The target is a DNA alkylation repair protein from a Thermoprotei archaeon, and the chain used here may be only one domain of it.

Target sequence: MGIALRVIVNLARQNRREVFQLLKEWTSSNNKWVRRRAMASIATYIRAKPDDAEYCLKIVENLMEEEDKNVRKAVAWALREISKRDPEAVYNFLIKYASSQNRNTKWIVRSDSRKLPKNLKIKT

Starting binder, a 91-residue minibinder: SDEEEEERYEEIIEEAERAIETVEEQAKVAVKRGLDKDKVEKIKSMILKDILRVALKNANGNLKKVLKGFEKYKKRFKKLLKKLEEEAEDN

In silico complex, binder last:
Amino acid sequence: MGIALRVIVNLARQNRREVFQLLKEWTSSNNKWVRRRAMASIATYIRAKPDDAEYCLKIVENLMEEEDKNVRKAVAWALREISKRDPEAVYNFLIKYASSQNRNTKWIVRSDSRKLPKNLKIKT
Amino acid sequence: SDEEEEERYEEIIEEAERAIETVEEQAKVAVKRGLDKDKVEKIKSMILKDILRVALKNANGNLKKVLKGFEKYKKRFKKLLKKLEEEAEDN
């Protein structure tokens, strides 16, 4: 993690729209470490701004088919951190993917559905 | 290898952090010298965003190219602060 992650989060608290545009660009990078940092930034941001789950999920959705295992684990981690603050938002987000044919999407949905409250579990 | 790519990425991030710290220190000095805090913060935020964009757009790239980009934006920040200072003196 490092100082740059905290700087990114602090800038986002001051300028959410501009920084989230940057994070969205990062999810399209051909460098997997850049894509992973976008998810780490979201996971850290939501701790500081727990009411912003919907904004965070719009960034996470770009990586719901992520092919790199390390980045996919970061997607799941970001979703878990969001669900700690807003489990219903994550439930409503994940049900959109419940019938997905993508193996990587299925893995993410299964991984995070196990972490939701029992009454919000998603059948996959 | 994934280890080599990660280490190269981390070097670029560390250099971005040093550039960011330089810009933040310069912004503090500018405000302490009497420049308008809100205007300095607006300029600072723009420059920090550009430094981060250069770092992450070039994460697989040449460290020398990335460092050139950081120096460009540090110079731009100083130039914008000088322009702001000159505008304040004219009033």

Every structure and every verdict on binding below was computed from a modeled interface, and none was measured in a laboratory.

The first design joined E5K + K49E, reversing the charge at two binder positions, one in helix 1 and one in helix 2. The starting binder was the incumbent, and its modeled pose was too uncertain to say what either residue touched. It would seem from the prediction that E5K + K49E leaves affinity for the target lower. The new pose was just as unclear, so the contacts offered no explanation, and the starting binder remained the incumbent.

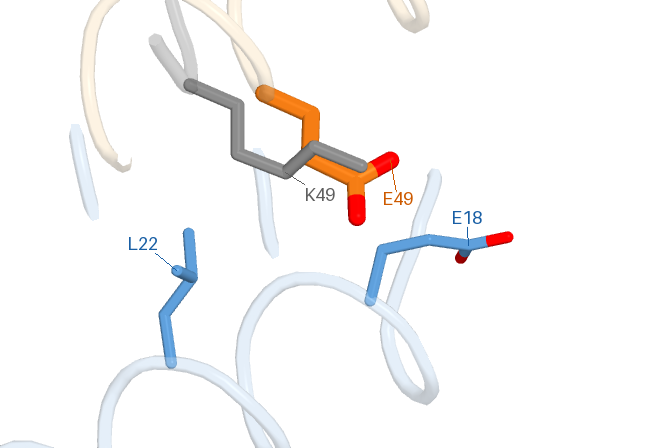
Close-up of K49E, with the old side chain in gray, the new one in orange, and the target's Glu18 and Leu22 in blue. Only one of the repeated predictions is pictured each time, with dashes for its possible hydrogen bonds; the discussion ignores those that don't recur across predictions.

The next design made E6I + L52A on the starting binder. Glu6, in helix 1, gave up its negative charge for a greasy side chain, while Leu52, in helix 2, was cut back to a small alanine. What the old residues touched was again unreadable. Once the E6I + L52A variant is considered, predicted binding to the target is expected to decrease relative to the incumbent. No dependable contacts emerged for Ile6 or Ala52, so the loss could not be assigned to either mutation. Neither was kept.

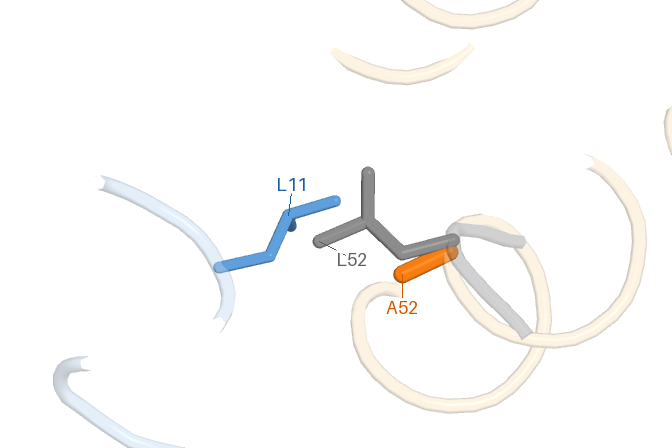
Close-up of L52A, with the old binder laid onto the new pose and the target's Leu11 drawn.

E5S + E17Y came next, both in helix 1 and both replacing a glutamate: one with a small polar serine, the other with a large aromatic tyrosine. The incumbent was still the starting binder, with no clear contacts at either site. Under E5S + E17Y, binding to the target is predicted to be about the same. The pose stayed unclear, so it is unknown whether both mutations were neutral or one offset the other. The incumbent did not change.

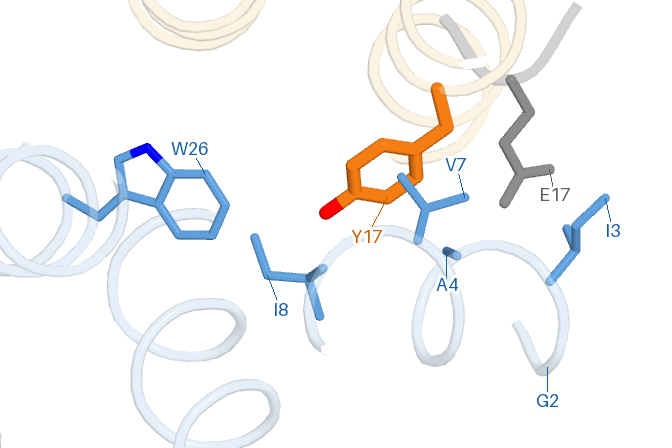
Close-up of E17Y, with the target's Gly2, Ile3, Ala4, Val7, Ile8 and Trp26 drawn.

The following design carried D2I + E6D. At the start of helix 1, Asp2 lost its charge to isoleucine; one turn along, Glu6 kept its charge but became shorter by one carbon. Neither had a readable partner beforehand. Logged D2I + E6D. Predicted affinity for the target: worsened. The contacts remained unresolved and gave no reason, and the starting binder stayed the incumbent.

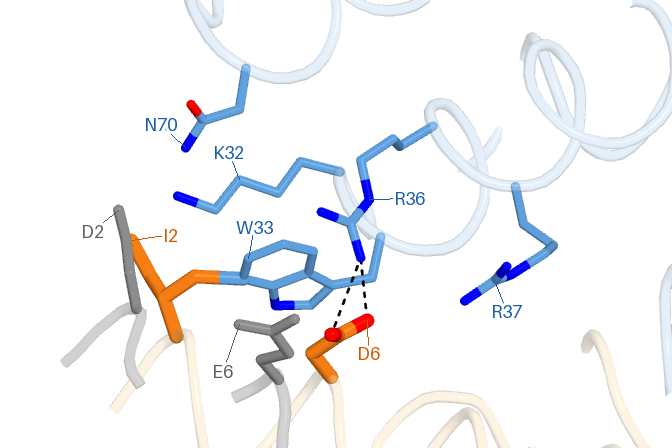
Close-up of D2I + E6D, with the target's Lys32, Trp33, Arg36, Arg37 and Asn70 drawn.

A single mutation followed, Y9F, in helix 1. It removed tyrosine's hydroxyl and left the ring, at a position whose old contacts could not be read. The modeled complex suggests that Y9F, versus the incumbent, tightens binding to the target. The pose could now be read, and Phe9 lay against the target's Trp33, Val34 and Arg37. A plausible reason is that a fully nonpolar ring suits a tryptophan and a valine better than one carrying a polar group. The Y9F binder became the incumbent.

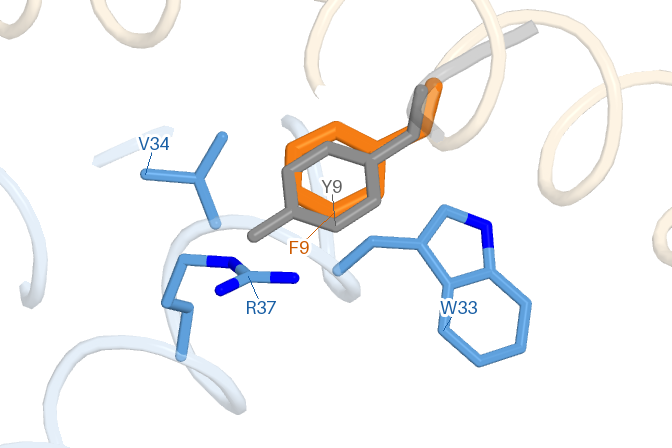
Close-up of Y9F, with the target's Trp33, Val34 and Arg37 drawn.

On that binder, E5F + L56V was tried. Glu5, in helix 1, had only grazed the target's Lys32 and Trp33, whereas Leu56, in helix 2, sat firmly against Trp26 and Val34. It would seem, by prediction, that E5F + L56V leaves affinity for the target much lower. The readable pose was lost, so there were no new contacts to compare. Valine is smaller than leucine and may have filled the space beside Trp26 less well, but the phenylalanine at position 5 could equally be to blame. The Y9F binder was retained.

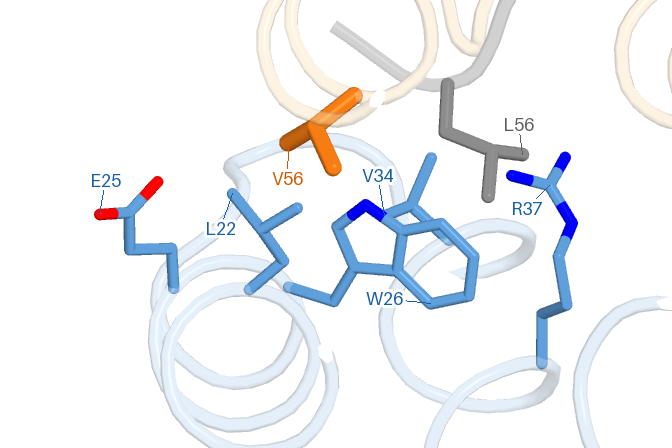
Close-up of L56V, with the target's Leu22, Glu25, Trp26, Val34 and Arg37 drawn.

K49I was then tested alone. Lys49, in helix 2, had formed a salt bridge with the target's Glu18, and isoleucine is uncharged. Once the K49I variant is considered, predicted binding to the target is expected to decrease greatly relative to the incumbent. No clear contacts could be seen for Ile49. It cannot pair with Glu18, but whether that missing pair caused so large a drop is not something the contacts settle. The incumbent stood.

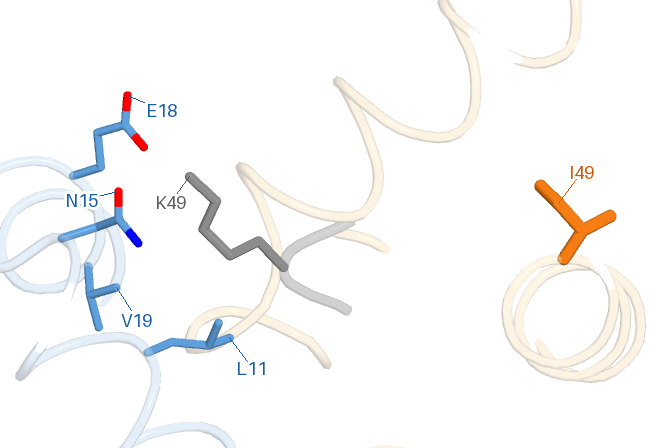
Close-up of K49I, with the variant laid onto the earlier design's pose and the target's Leu11, Asn15, Glu18 and Val19 drawn.

The next design combined I13Q + L56I. Ile13, in helix 1, had rested on the target's Arg37, and Leu56, in helix 2, on Trp26 and Val34. Under I13Q + L56I, binding to the target is predicted to be better. Gln13 now only brushed Arg37, while Ile56 kept both of its predecessor's partners. Elsewhere, the binder's Asp2 came to rest on Trp33, but Leu52 lost Ile8 and Asn60 lost Asn31. This mixed balance does not explain the gain, nor show which mutation earned it. Both were carried forward in a new incumbent.

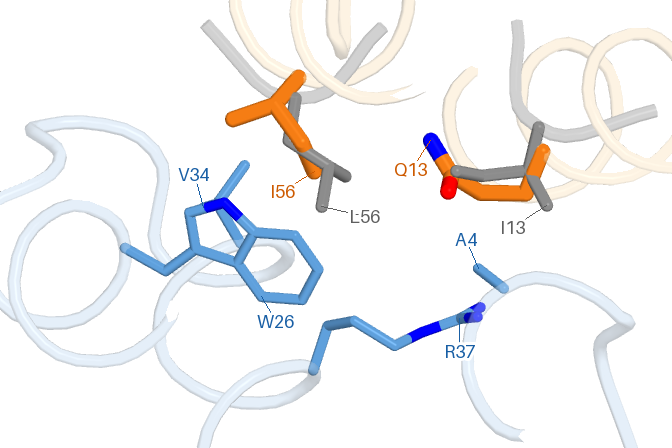
Close-up of L56I + I13Q, with the target's Ala4, Trp26, Val34 and Arg37 drawn.

D2S + Q13E followed, both in helix 1. Asp2 had formed a salt bridge with the target's Lys32 and lain against Trp33; Gln13 had only skimmed Arg37. Logged D2S + Q13E. Predicted affinity for the target: much worsened. Ser2 kept a hydrogen bond to Lys32 but lost Trp33, while Glu13 gained a salt bridge with Arg37. Phe9 also lost its contact with Arg37. One likely factor is that neutral serine cannot replace the charge pairing between Asp2 and Lys32, though the two mutations were not separated. Neither was kept.

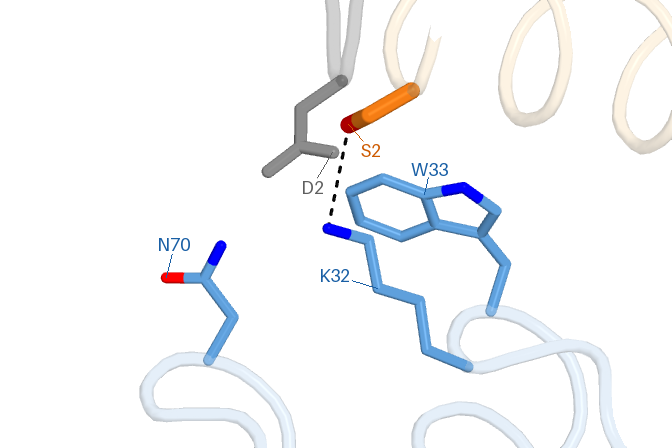
Close-up of D2S, with the target's Lys32, Trp33 and Asn70 drawn.

E17D + E41A was built on the same incumbent. Glu17, in helix 1, had touched the target's Gly2 and Ile3, and its side chain had hydrogen-bonded to the backbone of Ile3. Glu41, in helix 2, had barely reached Gln14. The modeled complex suggests that E17D + E41A, versus the incumbent, leaves binding to the target about the same. Asp17 contacted Ala4 instead and hydrogen-bonded to its backbone, and Ala41 still only grazed Gln14. Aspartate has the same acid group on a shorter side chain, which may be why one backbone bond simply replaced another. The incumbent was unchanged.

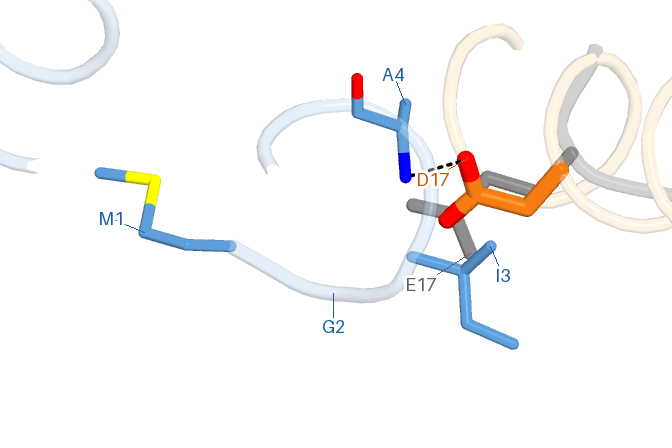
Close-up of E17D, with the target's Met1, Gly2, Ile3 and Ala4 drawn.

The next design paired D2S + F9L in helix 1. Asp2 still had its salt bridge to the target's Lys32 and its contact with Trp33, and Phe9 covered Trp33, Val34 and Arg37. It would seem, by prediction, that D2S + F9L leaves affinity for the target far lower. No trustworthy contacts survived at either position. Leucine is nonpolar but lacks an aromatic ring to set against Trp33, which may have added to the cost of losing Asp2's charge. The incumbent stayed in place.

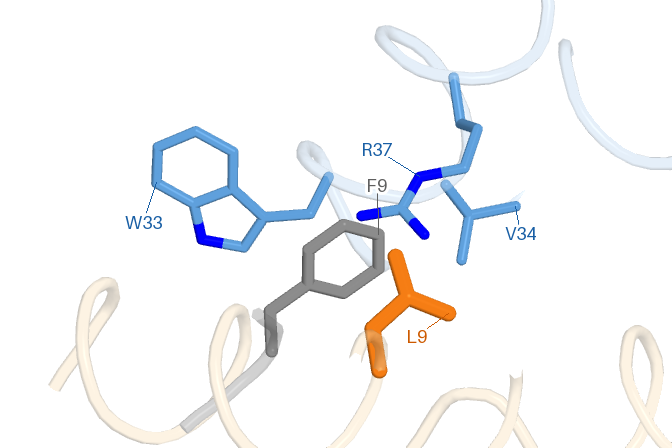
Close-up of F9L, with the target's Trp33, Val34 and Arg37 drawn.

E6D + A59L came after it. Glu6, in helix 1, had leaned on the target's Trp33 and formed a salt bridge with Arg36, while Ala59, in a loop, had lightly touched Asn31 and Val34. Once the E6D + A59L variant is considered, predicted binding to the target is expected to fall far below the incumbent's. The pose became unreadable. Aspartate keeps the charge but is shorter, so it may have reached Arg36 less well; the bulkier Leu59 could also have contributed. Neither mutation went forward.

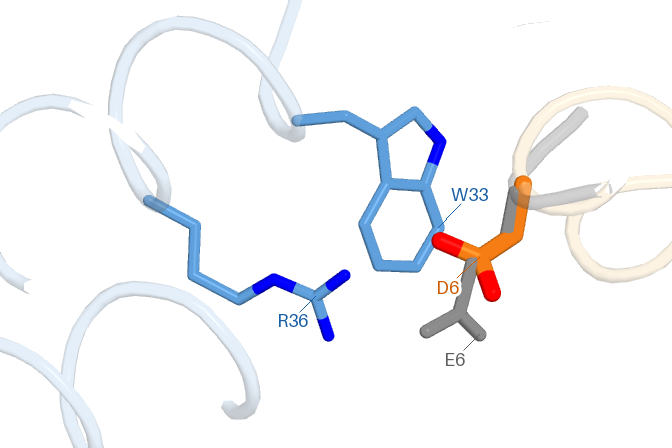
Close-up of E6D, with the variant laid onto the earlier design's pose and the target's Trp33 and Arg36 drawn.

K49L was next, made alone. Lys49, in helix 2, had its salt bridge with the target's Glu18 and also lay against Leu22. Under K49L, binding to the target is predicted to be better. Leu49 gave up both partners and settled against Leu11, a nonpolar match that may have repaid the lost charge pair. Isoleucine had fared far worse here, so greasiness alone is not enough, and the contacts do not show why the two differ. The K49L binder became the incumbent.

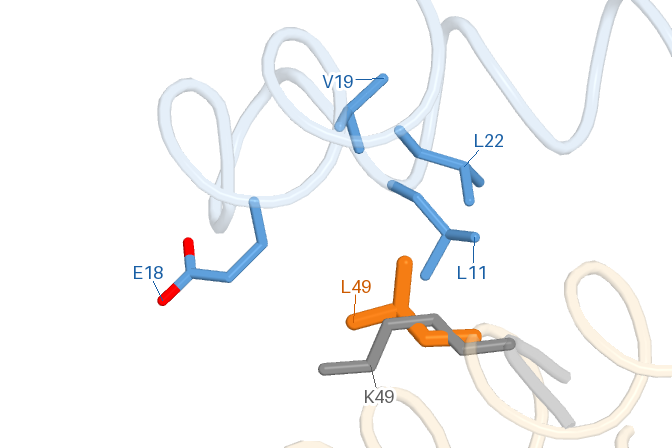
Close-up of K49L, with the target's Leu11, Glu18, Val19 and Leu22 drawn.

E6K + L49Y was then made on it. Glu6 had its salt bridge with the target's Arg36 and its contact with Trp33, and Leu49 sat on Leu11. Logged E6K + L49Y. Predicted affinity for the target: worsened. Tyr49 touched more than leucine had, reaching Leu11, Glu18 and Val19. Lys6 stayed on Trp33 but placed a positive charge close to Arg36, and that repulsion is the likelier cause, although the pair was not tested apart. The incumbent held.

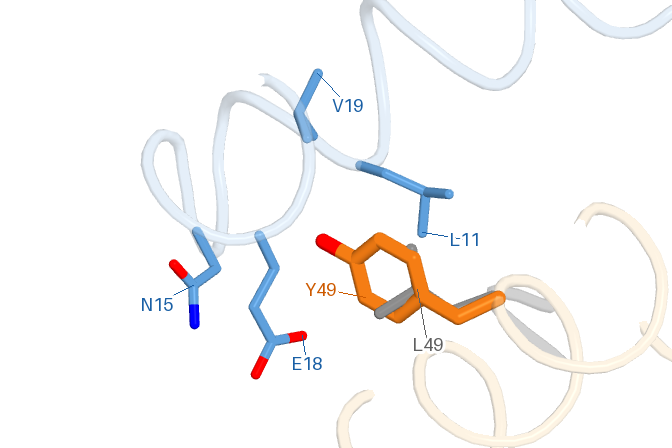
Close-up of L49Y, with the target's Leu11, Asn15, Glu18 and Val19 drawn.

The next design, E17A + L48A, trimmed one residue in each helix to alanine. Glu17 had lain against the target's Ile3, and Leu48 against Leu11. The modeled complex suggests that E17A + L48A, versus the incumbent, tightens binding to the target. Ala17 now met Ile3, Ala4 and Val7, and Ala48 kept Leu11. Elsewhere, Glu10 gained salt bridges with Arg36 and Arg37, and Glu21 gained one with Arg6, while Ala59 and Asn60 lost Asn31. A small nonpolar side chain probably suits the greasy patch around Ile3 better than a charged one, but the gain belongs to the pair. Both mutations joined the incumbent.

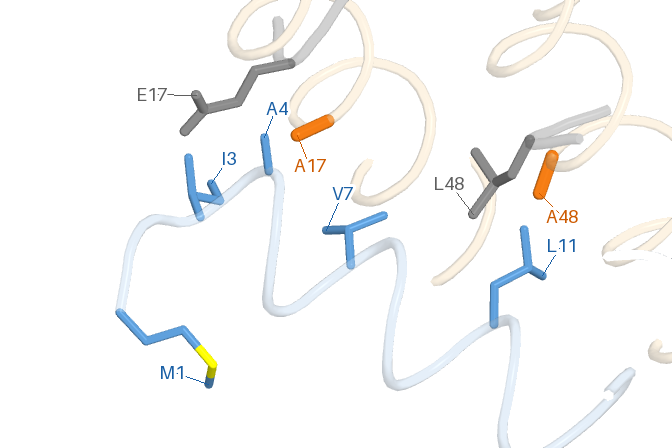
Close-up of E17A + L48A, with the target's Met1, Ile3, Ala4, Val7 and Leu11 drawn.

F9Q + E10D was tried on that binder, at neighboring positions in helix 1. Phe9 had covered the target's Trp33, Val34 and Arg37, and Glu10 had salt bridges with Arg36 and Arg37. It would seem, by prediction, that F9Q + E10D leaves affinity for the target lower. Gln9 kept only Trp33, and Asp10 merely brushed Arg36. A polar side chain in place of the ring, and a shorter acid beside it, probably both weakened this region, though their shares are unknown. The incumbent was not replaced.

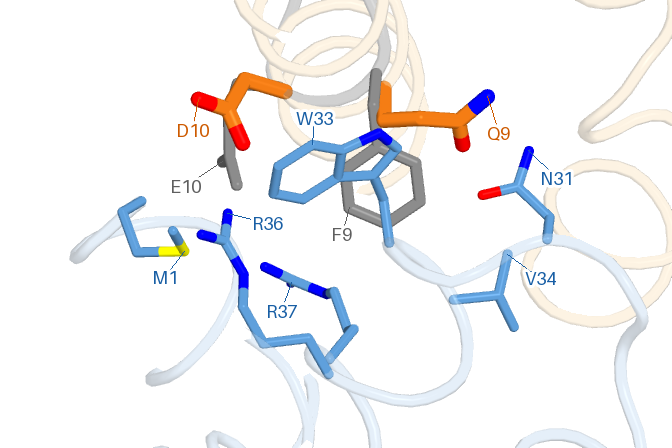
Close-up of F9Q + E10D, with the target's Met1, Asn31, Trp33, Val34, Arg36 and Arg37 drawn.

The best design overall was therefore the E17A + L48A binder, which also carries Y9F, I13Q, L56I and K49L. It is predicted to bind far better than the starting binder, through a confidently modeled interface.

Final binder: SDEEEEERFEEIQEEAARAIETVEEQAKVAVKRGLDKDKVEKIKSMIALDILRVAIKNANGNLKKVLKGFEKYKKRFKKLLKKLEEEAEDN

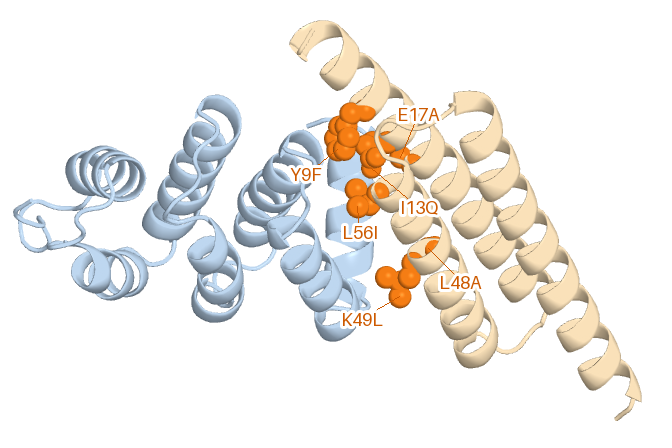
The whole final complex, with the target in pale blue, the binder in pale orange, and the side chains that differ from the start shown as orange spheres.

What the predictions favor is a binder whose first helix sets acids and one aromatic ring against the target's Lys32 to Arg37 stretch. Position 9 wants phenylalanine: tyrosine was predicted weaker in a direct comparison, and leucine and glutamine did worse in pairs. Asp2 appears to matter for Lys32, and Glu6 for Arg36; every design that changed either was predicted worse, though always alongside another mutation. Glu10 is best left long enough to pair with Arg36 and Arg37. Near the target's Ile3, Ala4 and Val7, a small alanine at position 17 looks favorable, whereas aspartate and tyrosine there appeared in designs that merely held level.

The second helix needs nonpolar side chains of the right shape. Leucine at 49 beat lysine and isoleucine did not, each tested alone. Isoleucine at 56 keeps contact with Trp26 and Val34, and Leu52 meets Ile8 and Trp26, so trimming either looks risky. Above all, the predictions advise against positive charge facing Arg36, lost acids beside Lys32, and polar replacements for the ring on Trp33.